Designing a minibinder against a DUF4259 domain-containing protein

The surface we want to cover on this DUF4259 domain-containing protein from Actinomycetes is a patch of helices and loops, rich in acidic side chains and studded with tryptophans.

The target sequence is: MGTWDVGPFDNDDAADFAGELDDAPPRARIDMVGAALERGADDFSPWDAPRAVAAAALVAAQYPGGRPVDPVHGPDSTMPPFPASFRDLAIEALDRVITTPTWLAEAWNASSRGPEWRRTVSGLRTVLDPPQRETLFEP

Our starting binder, 68 residues in three helices, is: MMPPKAHLKTVKRLVKAGDYEALRAIFEKRIADYAAMLEESGSPLFRIKLQQYIDKARSKLESELAAQ

Here is the predicted structure of the unmutated complex.
């Protein structure tokens, strides 16, 4: 994968997305993030997989245990609070990026850093949908 | 190859400074790096994406040079 790192904003498409968010008025950012998630989940487009992962990282940053998106790698702008519906949409998008043949997943799977990338993506999913220890028994 | 966010910041700095020789050099390096990845990739989807990255980088360089 050349010199790309495994982070959600470390590729060219995600960096462009960050710049577009910074150029947009604050009120437009919710719709932009939502659209990126929808293209990764409901209206799946494998060409948009990097933007879907980046959008999911912005959502995850608003949840307990979520890492703030560093402005060195992601947008410089503060994100408004996202609608609660973005959580499930982000989970679906992350699951599709991992399980569906996308150019992003194929490229990383051919790399020795592929497992590191998968852990990065699954880490975002875990923030959005943390495991529950008390649910070891079926109710 | 330079990380993408660092590349974007460097492009902005060089354009503001009017250093178009350095600007051309960093774009040509990035295009060459993508071209090397393209030659080594057997993935049809990744090859198409890499060509899109190359085309986008060329278009951006031409746009910045035309504005000088």
């Amino acid at each position: 994968m050349g010199t790309w790192d495994v982070g959600p904003f470390d590729n060219d498409d995600a960096a462009d997305f960050a710049g577009e968010l910074d150029d947009a008025p604050p009120r437009a950012r919710i719709d932009m993030v939502g659209a990126a998630l929808e293209r990764g989940a409901d209206d799946f487009s494998p060409w948009d997989a990097p933007r879907a992962v980046a959008a999911a990282a912005l959502v995850a940053a608003q949840y307990p245990g979520g890492r703030p998106v560093d402005p060195v790698h992601g947008p410089d702008s503060t994100m408004p609070p996202f609608p609660a519906s973005f959580r499930d949409l982000a989970i679906e998008a992350l699951d599709r990026v991992i399980t569906t043949p996308t150019w992003l997943a194929e490229a990383w799977n051919a790399s020795s850093r592929g497992p590191e990338w998968r852990r990065t993506v699954s880490g975002l999913r875990t923030v959005l949908d943390p495991p529950q220890r008390e649910t070891l028994f079926e109710p | 190859m330079m990380p993408p966010k660092a590349h974007l910041k460097t492009v902005k700095r060089l354009v503001k400074a009017g250093d178009y020789e350095a600007l051309r050099a960093i774009f040509e390096k990035r295009i060459a790096d993508y071209a090397a990845m393209l030659e080594e990739s057997g993935s049809p989807l990744f090859r198409i994406k890499l060509q899109q990255y190359i085309d986008k980088a060329r278009s951006k360089l031409e746009s910045e040079l035309a504005a000088q």

All structures and binding effects here are computed, and only experiments could confirm them. Target residues are always labelled as such; the rest are the binder's.

At the outset, helix 1 lays P4 against target D10, N11 and D12, while K5 reaches the loop around target H73. Helix 2 offers R30 and Y34 to target D12. Helix 3 meets the target's tryptophans and pairs K49 and K56 with target D13 and D16. Each round is built on the current lead and compared with it.

What happens with I26->V + A32->G + Q52->I? The design ranks about the same, so the lead stays. None of these positions in helices 2 and 3 holds a lasting contact before or after. The salt bridge from K56 to target D16 disappears, with no evident net cost.

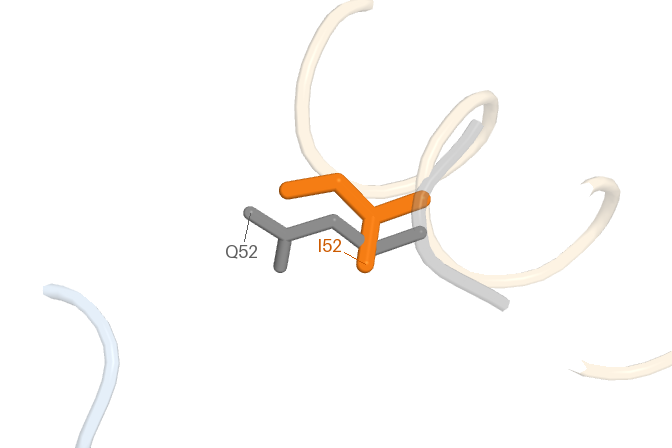
Q52->I, with no target residue near enough to draw; close-ups show old side chains in gray, new ones in orange and target residues in blue. In every panel, a dashed line is a polar contact in that particular model; a bond that most other predictions lack is treated as absent in the text.

How about P3->A + M37->V + K49->R? Again the ranking hardly moves, and nothing is kept. Arginine preserves the salt bridge to target D13 and the contact with target W47, but leaves target W103. The shorter V37 only grazes the target's N-terminus, and A3 brushes target H73. Either positive side chain seems acceptable at position 49.

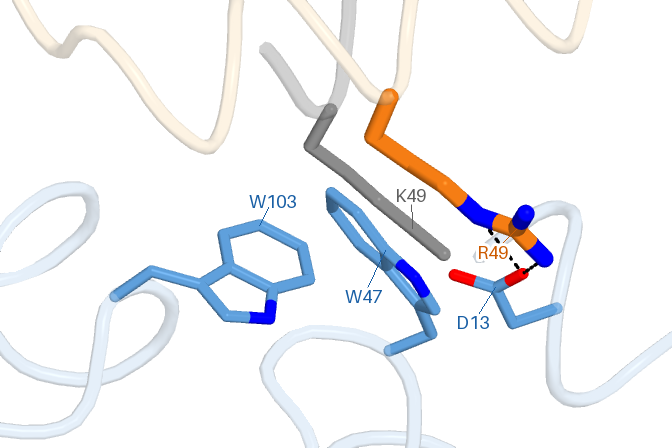
K49->R beside target D13, W47 and W103.

What do you expect from M2->L + P4->N + Y53->W? It ranks worse, and the binder cannot be placed reliably. In helix 3, Y53 sits among target W4, D12, D13 and W103, hydrogen-bonding to target D13. Tryptophan may be too large there, or losing the rigid proline may unsettle the start of helix 1.

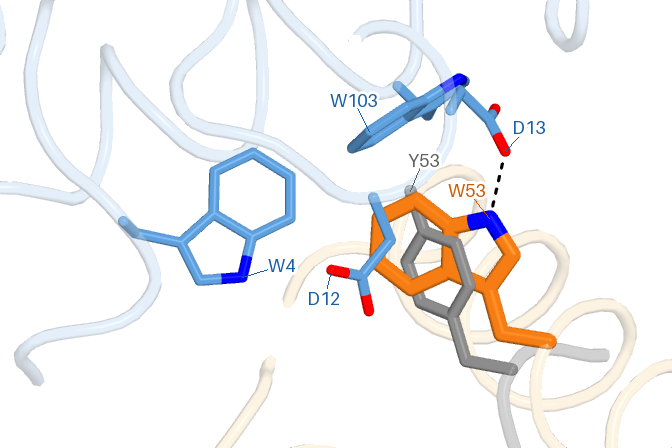
Y53->W among target W4, D12, D13 and W103.

And L8->H + Y34->E + Y53->S, one swap in each helix? This ranks worse, with no dependable binding geometry. In the lead, L8 rests on target A15 and Y34 hydrogen-bonds to target D12. Glutamate facing that aspartate could be repelled, although the three effects cannot be separated.

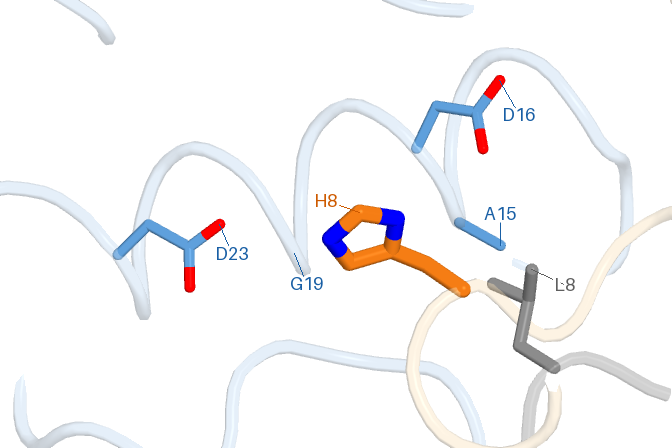
L8->H near target A15, D16, G19 and D23.

Where does M1->L + S43->K + I48->N land? About level with the current lead, which stays. L1 still touches target T3, and N48 still touches target W47. In the loop before helix 3, K43 trades serine's hydrogen bond to target E106 for packing against target E106 and A110. These positions appear to allow some variety.

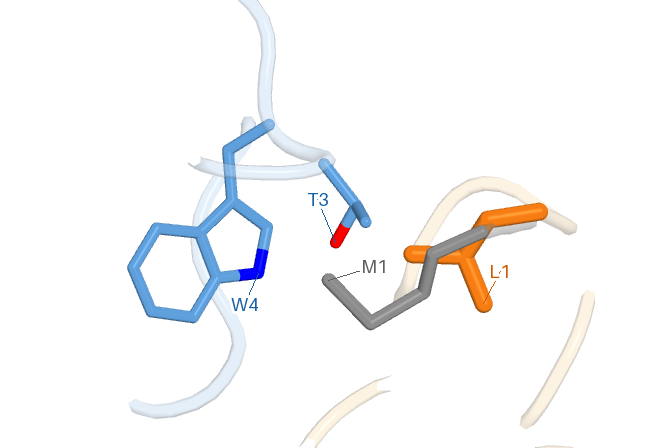
M1->L next to target T3 and W4.

What comes of M2->F + L45->F + I48->W? The swaps are predicted to destabilize the complex, leaving its arrangement uncertain. M2 has no regular partner, but L45 and I48 both lean on target W47 from early in helix 3. Two bigger rings may crowd that tryptophan.

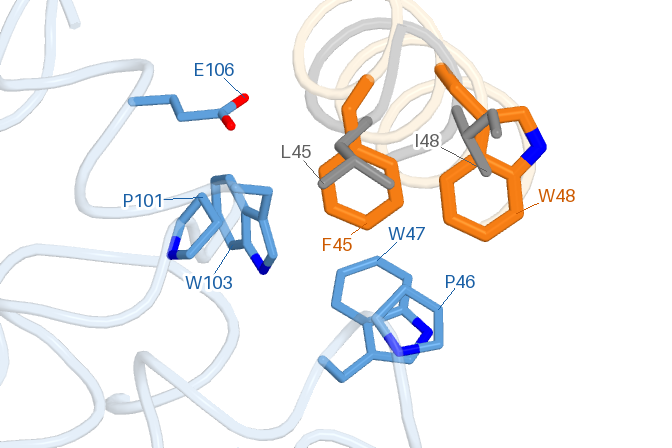
L45->F + I48->W with target W47, W103 and E106.

How does M2->A + L8->Q + L45->E fare? It ranks much the same and is not kept. Q8 touches target A15 and G19, while E45 only skims target T102 and W103, giving up leucine's packing. The binder shifts: P4 leaves target D10 and N11, and K9 finds the backbone of target P71 and G74. Gains and losses may cancel.

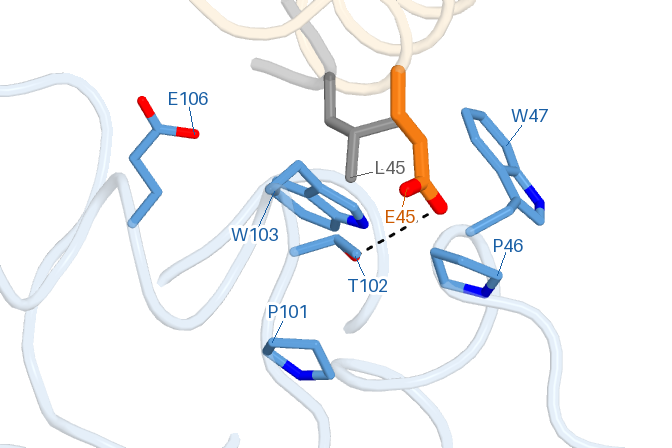
L45->E near target W47, T102, W103 and E106.

What would M1->W + P4->V + Y53->H do? The variant ranks worse, and no trustworthy placement emerges. All three original residues touch the target's N-terminal stretch. Valine lacks proline's backbone constraint and histidine has less reach than tyrosine, but the bulky W1 could also be responsible.

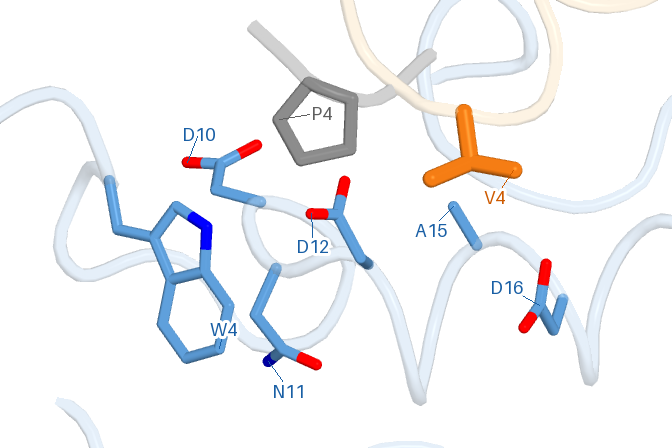
P4->V beside target D10, N11 and D12.

What about H7->F + Y53->S + E64->H? It ranks far better and becomes the current lead, with all three swaps carried forward. Yet none of the new residues makes a steady contact, and the tyrosine's contacts are gone. Elsewhere, L45 gains target P101, and F46 gains a backbone hydrogen bond to target E106 as S43 loses its own bond there.

Perhaps a small residue at 53 lets helix 3 settle differently, but the contacts do not fully explain the gain. The same serine appeared in a losing round with L8->H + Y34->E, so its companions matter.

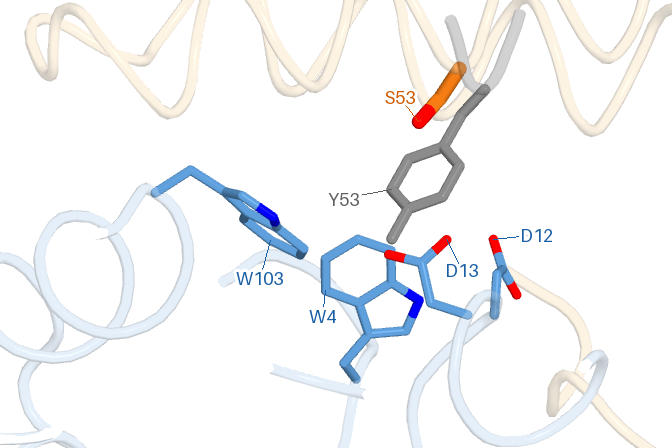
Y53->S among target W4, D12, D13 and W103.

How does this lead respond to P3->N + P4->L + K5->N? It ranks far worse, without a credible docked structure. In the lead, K5 hydrogen-bonds to the backbone of target P71 and G74 and pairs with target D76. Short, neutral asparagine probably cannot do both jobs, and the proline at 4 is removed as well.

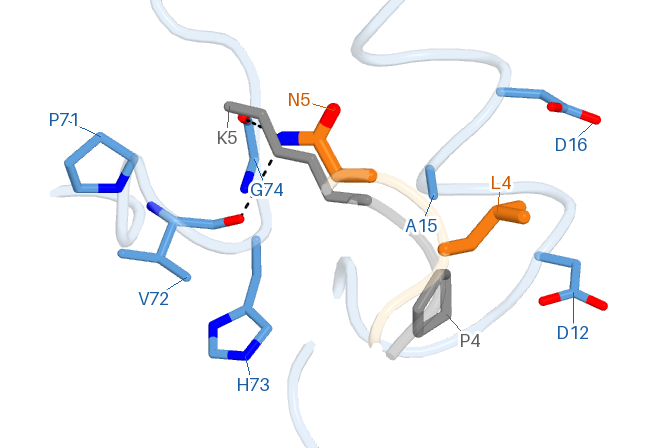
K5->N + P4->L with target D12, P71, H73 and G74.

What follows from P4->F + Y34->N + I48->F? These swaps are predicted to destabilize the complex greatly, and the binder's position is unresolved. Phenylalanine may not fit where P4 meets target D10 to D12, or where I48 meets target W47. Asparagine may also fall short of tyrosine's hydrogen bond to target D12.

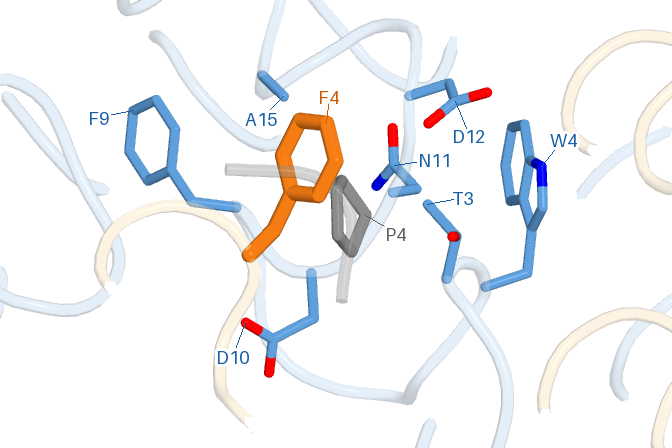
P4->F near target W4, D10, N11 and D12.

Where would you put K5->E + Y34->E + K49->R? It ranks far worse, with no reliable model of the complex. Since K49->R was tolerated earlier, suspicion falls on the glutamates. One replaces the partner of target D76 and the other a partner of target D12, so both would face like charges.

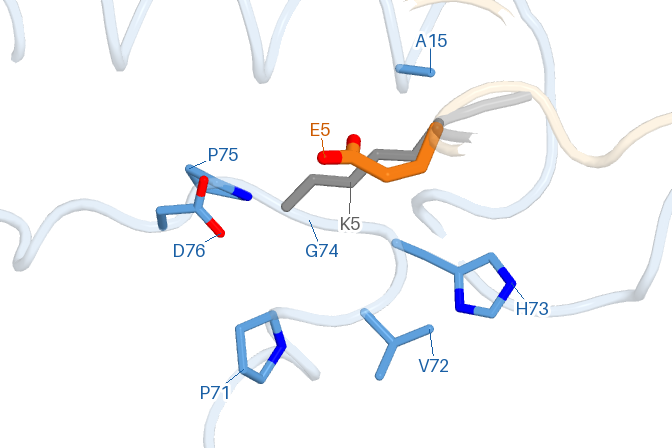
K5->E laid onto the earlier design's pose, beside target P71, H73, G74 and D76.

And K5->R + L8->S + L45->I? This one ranks worse. R5 keeps the salt bridge to target D76 and adds one to target D22, but S8 scarcely reaches target A15. I45 retains target W103 and E106 while losing target W47, P101 and T102, and the backbone bonds from positions 45 and 46 to target E106 vanish. Extra charge pairs apparently cannot make up for the looser fit.

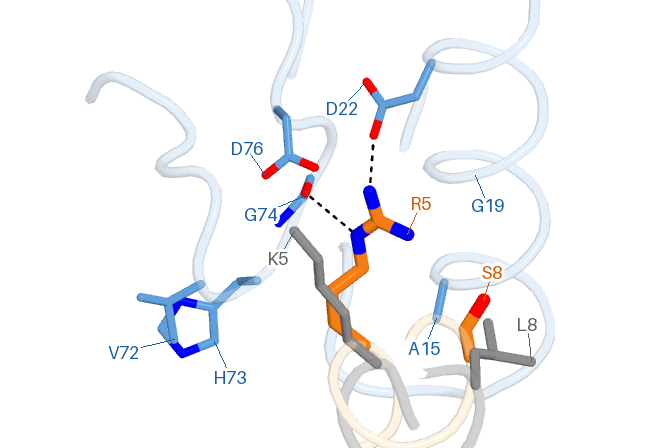
K5->R + L8->S with target A15, D22, H73 and D76.

What is the effect of F46->M + I48->W + K56->R, all in helix 3? The set is predicted to destabilize the complex sharply. M46 loses phenylalanine's contact with target W103, and W48 moves from target W47 to target P46 and W103. R56 bridges target D13 and D16 but approaches the positive target R51. Lost aromatic packing, added bulk and repulsion could each contribute.

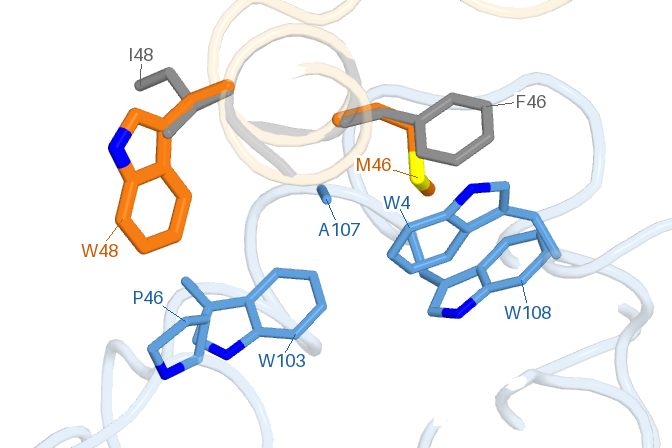
F46->M + I48->W, with the old binder laid onto the new pose, near target W4, P46, W103 and A107.

How do you rate K9->E + R30->Y + Q52->I? It ranks far better, and all three swaps enter the current lead. I52 now rests against target W47, which glutamine only brushed. Y30 gives up the salt bridge to target D12, while P4 and Y34 gain packing against target W4, Y34 with a hydrogen bond too.

Better coverage of the tryptophans plausibly outweighs the lost bridge and E9's awkward nearness to target D76. No single swap earns the credit; Q52->I was also part of the neutral first round.

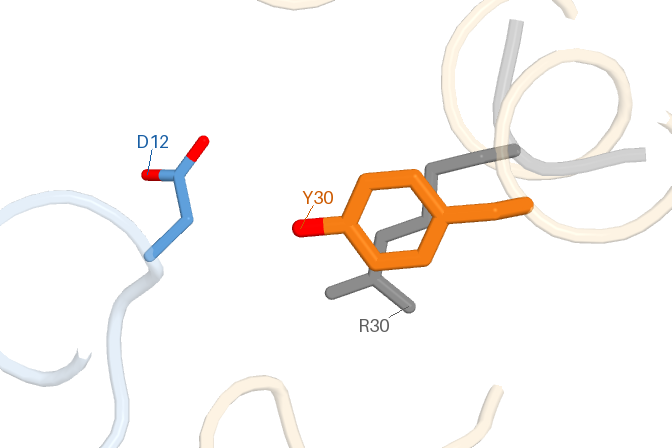
R30->Y beside target D12.

What happens with Y30->F + L45->Q + F46->V? The design ranks far worse. F30 touches target D12, and Q45 hydrogen-bonds to target P101, W103 and E106. However, V46 loses target W4, as does K49, and K12 loses its salt bridge to target D23. New polar bonds seem a poor substitute for hydrophobic packing here.

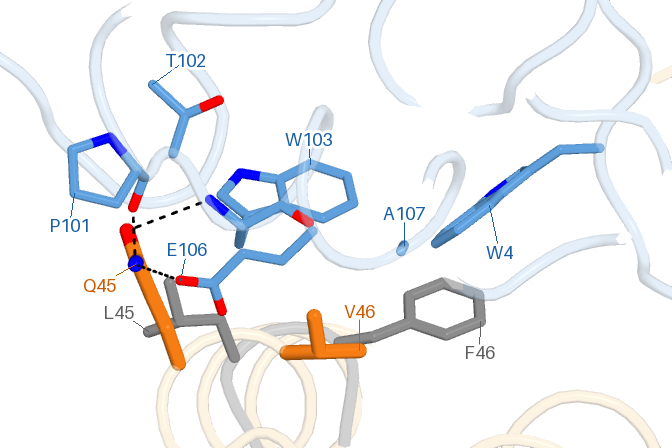
L45->Q + F46->V with target W4, P101, W103 and E106.

And what of L8->R + I26->H + Y34->L? They are predicted to destabilize the complex substantially. R8 adds a salt bridge to target D16, and H26 stays off the interface. L34 still touches target W4 but, lacking a hydroxyl, forfeits the hydrogen bonds to target W4 and D12. That is a likely cost, alongside the lost pairing of K12 with target D23.

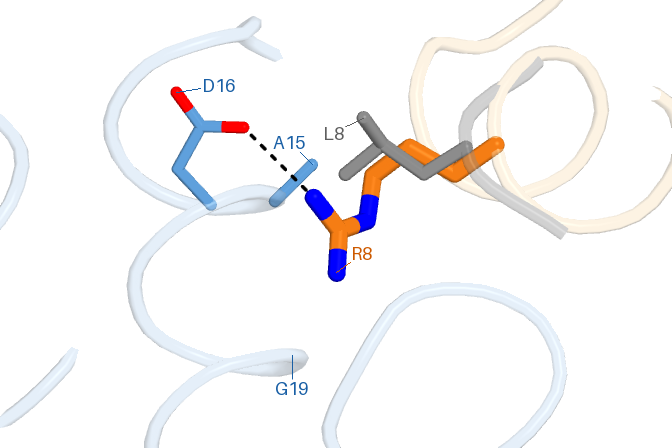
L8->R near target A15, D16 and G19.

The best design overall therefore carries H7->F + K9->E + R30->Y + Q52->I + Y53->S + E64->H. It ranks far better than the start, and its interface is predicted with confidence.

Its sequence is: MMPPKAFLETVKRLVKAGDYEALRAIFEKYIADYAAMLEESGSPLFRIKLQISIDKARSKLESHLAAQ

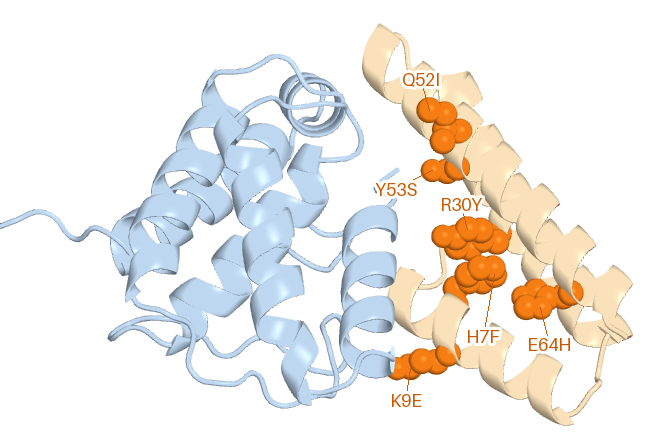
The final complex, with the target pale blue, the binder pale orange and side chains that differ from the start as orange spheres.

So what does this target want? The predictions favor well-fitted hydrophobic side chains on its tryptophans: L45 on target W103, F46 on target W4 and W103, and I52 on target W47. They favor a compact P4 against target W4 and D10 to D12, L8 over target A15, and a tyrosine at 34 that both packs and hydrogen-bonds with target W4 and D12. Position 53 can be small, and in the final model its serine hydrogen-bonds to target D12.

Around this core, lysines answer the acidic surface: K5 pairs with target D76 and holds the neighboring loop, K12 meets target D23, K49 meets target D12 and D13, and K56 and K60 meet target D16.

Because the swaps came in groups, the cautions are inferences. The predictions disfavor designs that replace P4 or Y34, remove the positive charge at 5, take the ring from 46 or put a large ring at 48. They also suggest that an extra salt bridge or hydrogen bond seldom repays disturbing the fit around the target's tryptophans.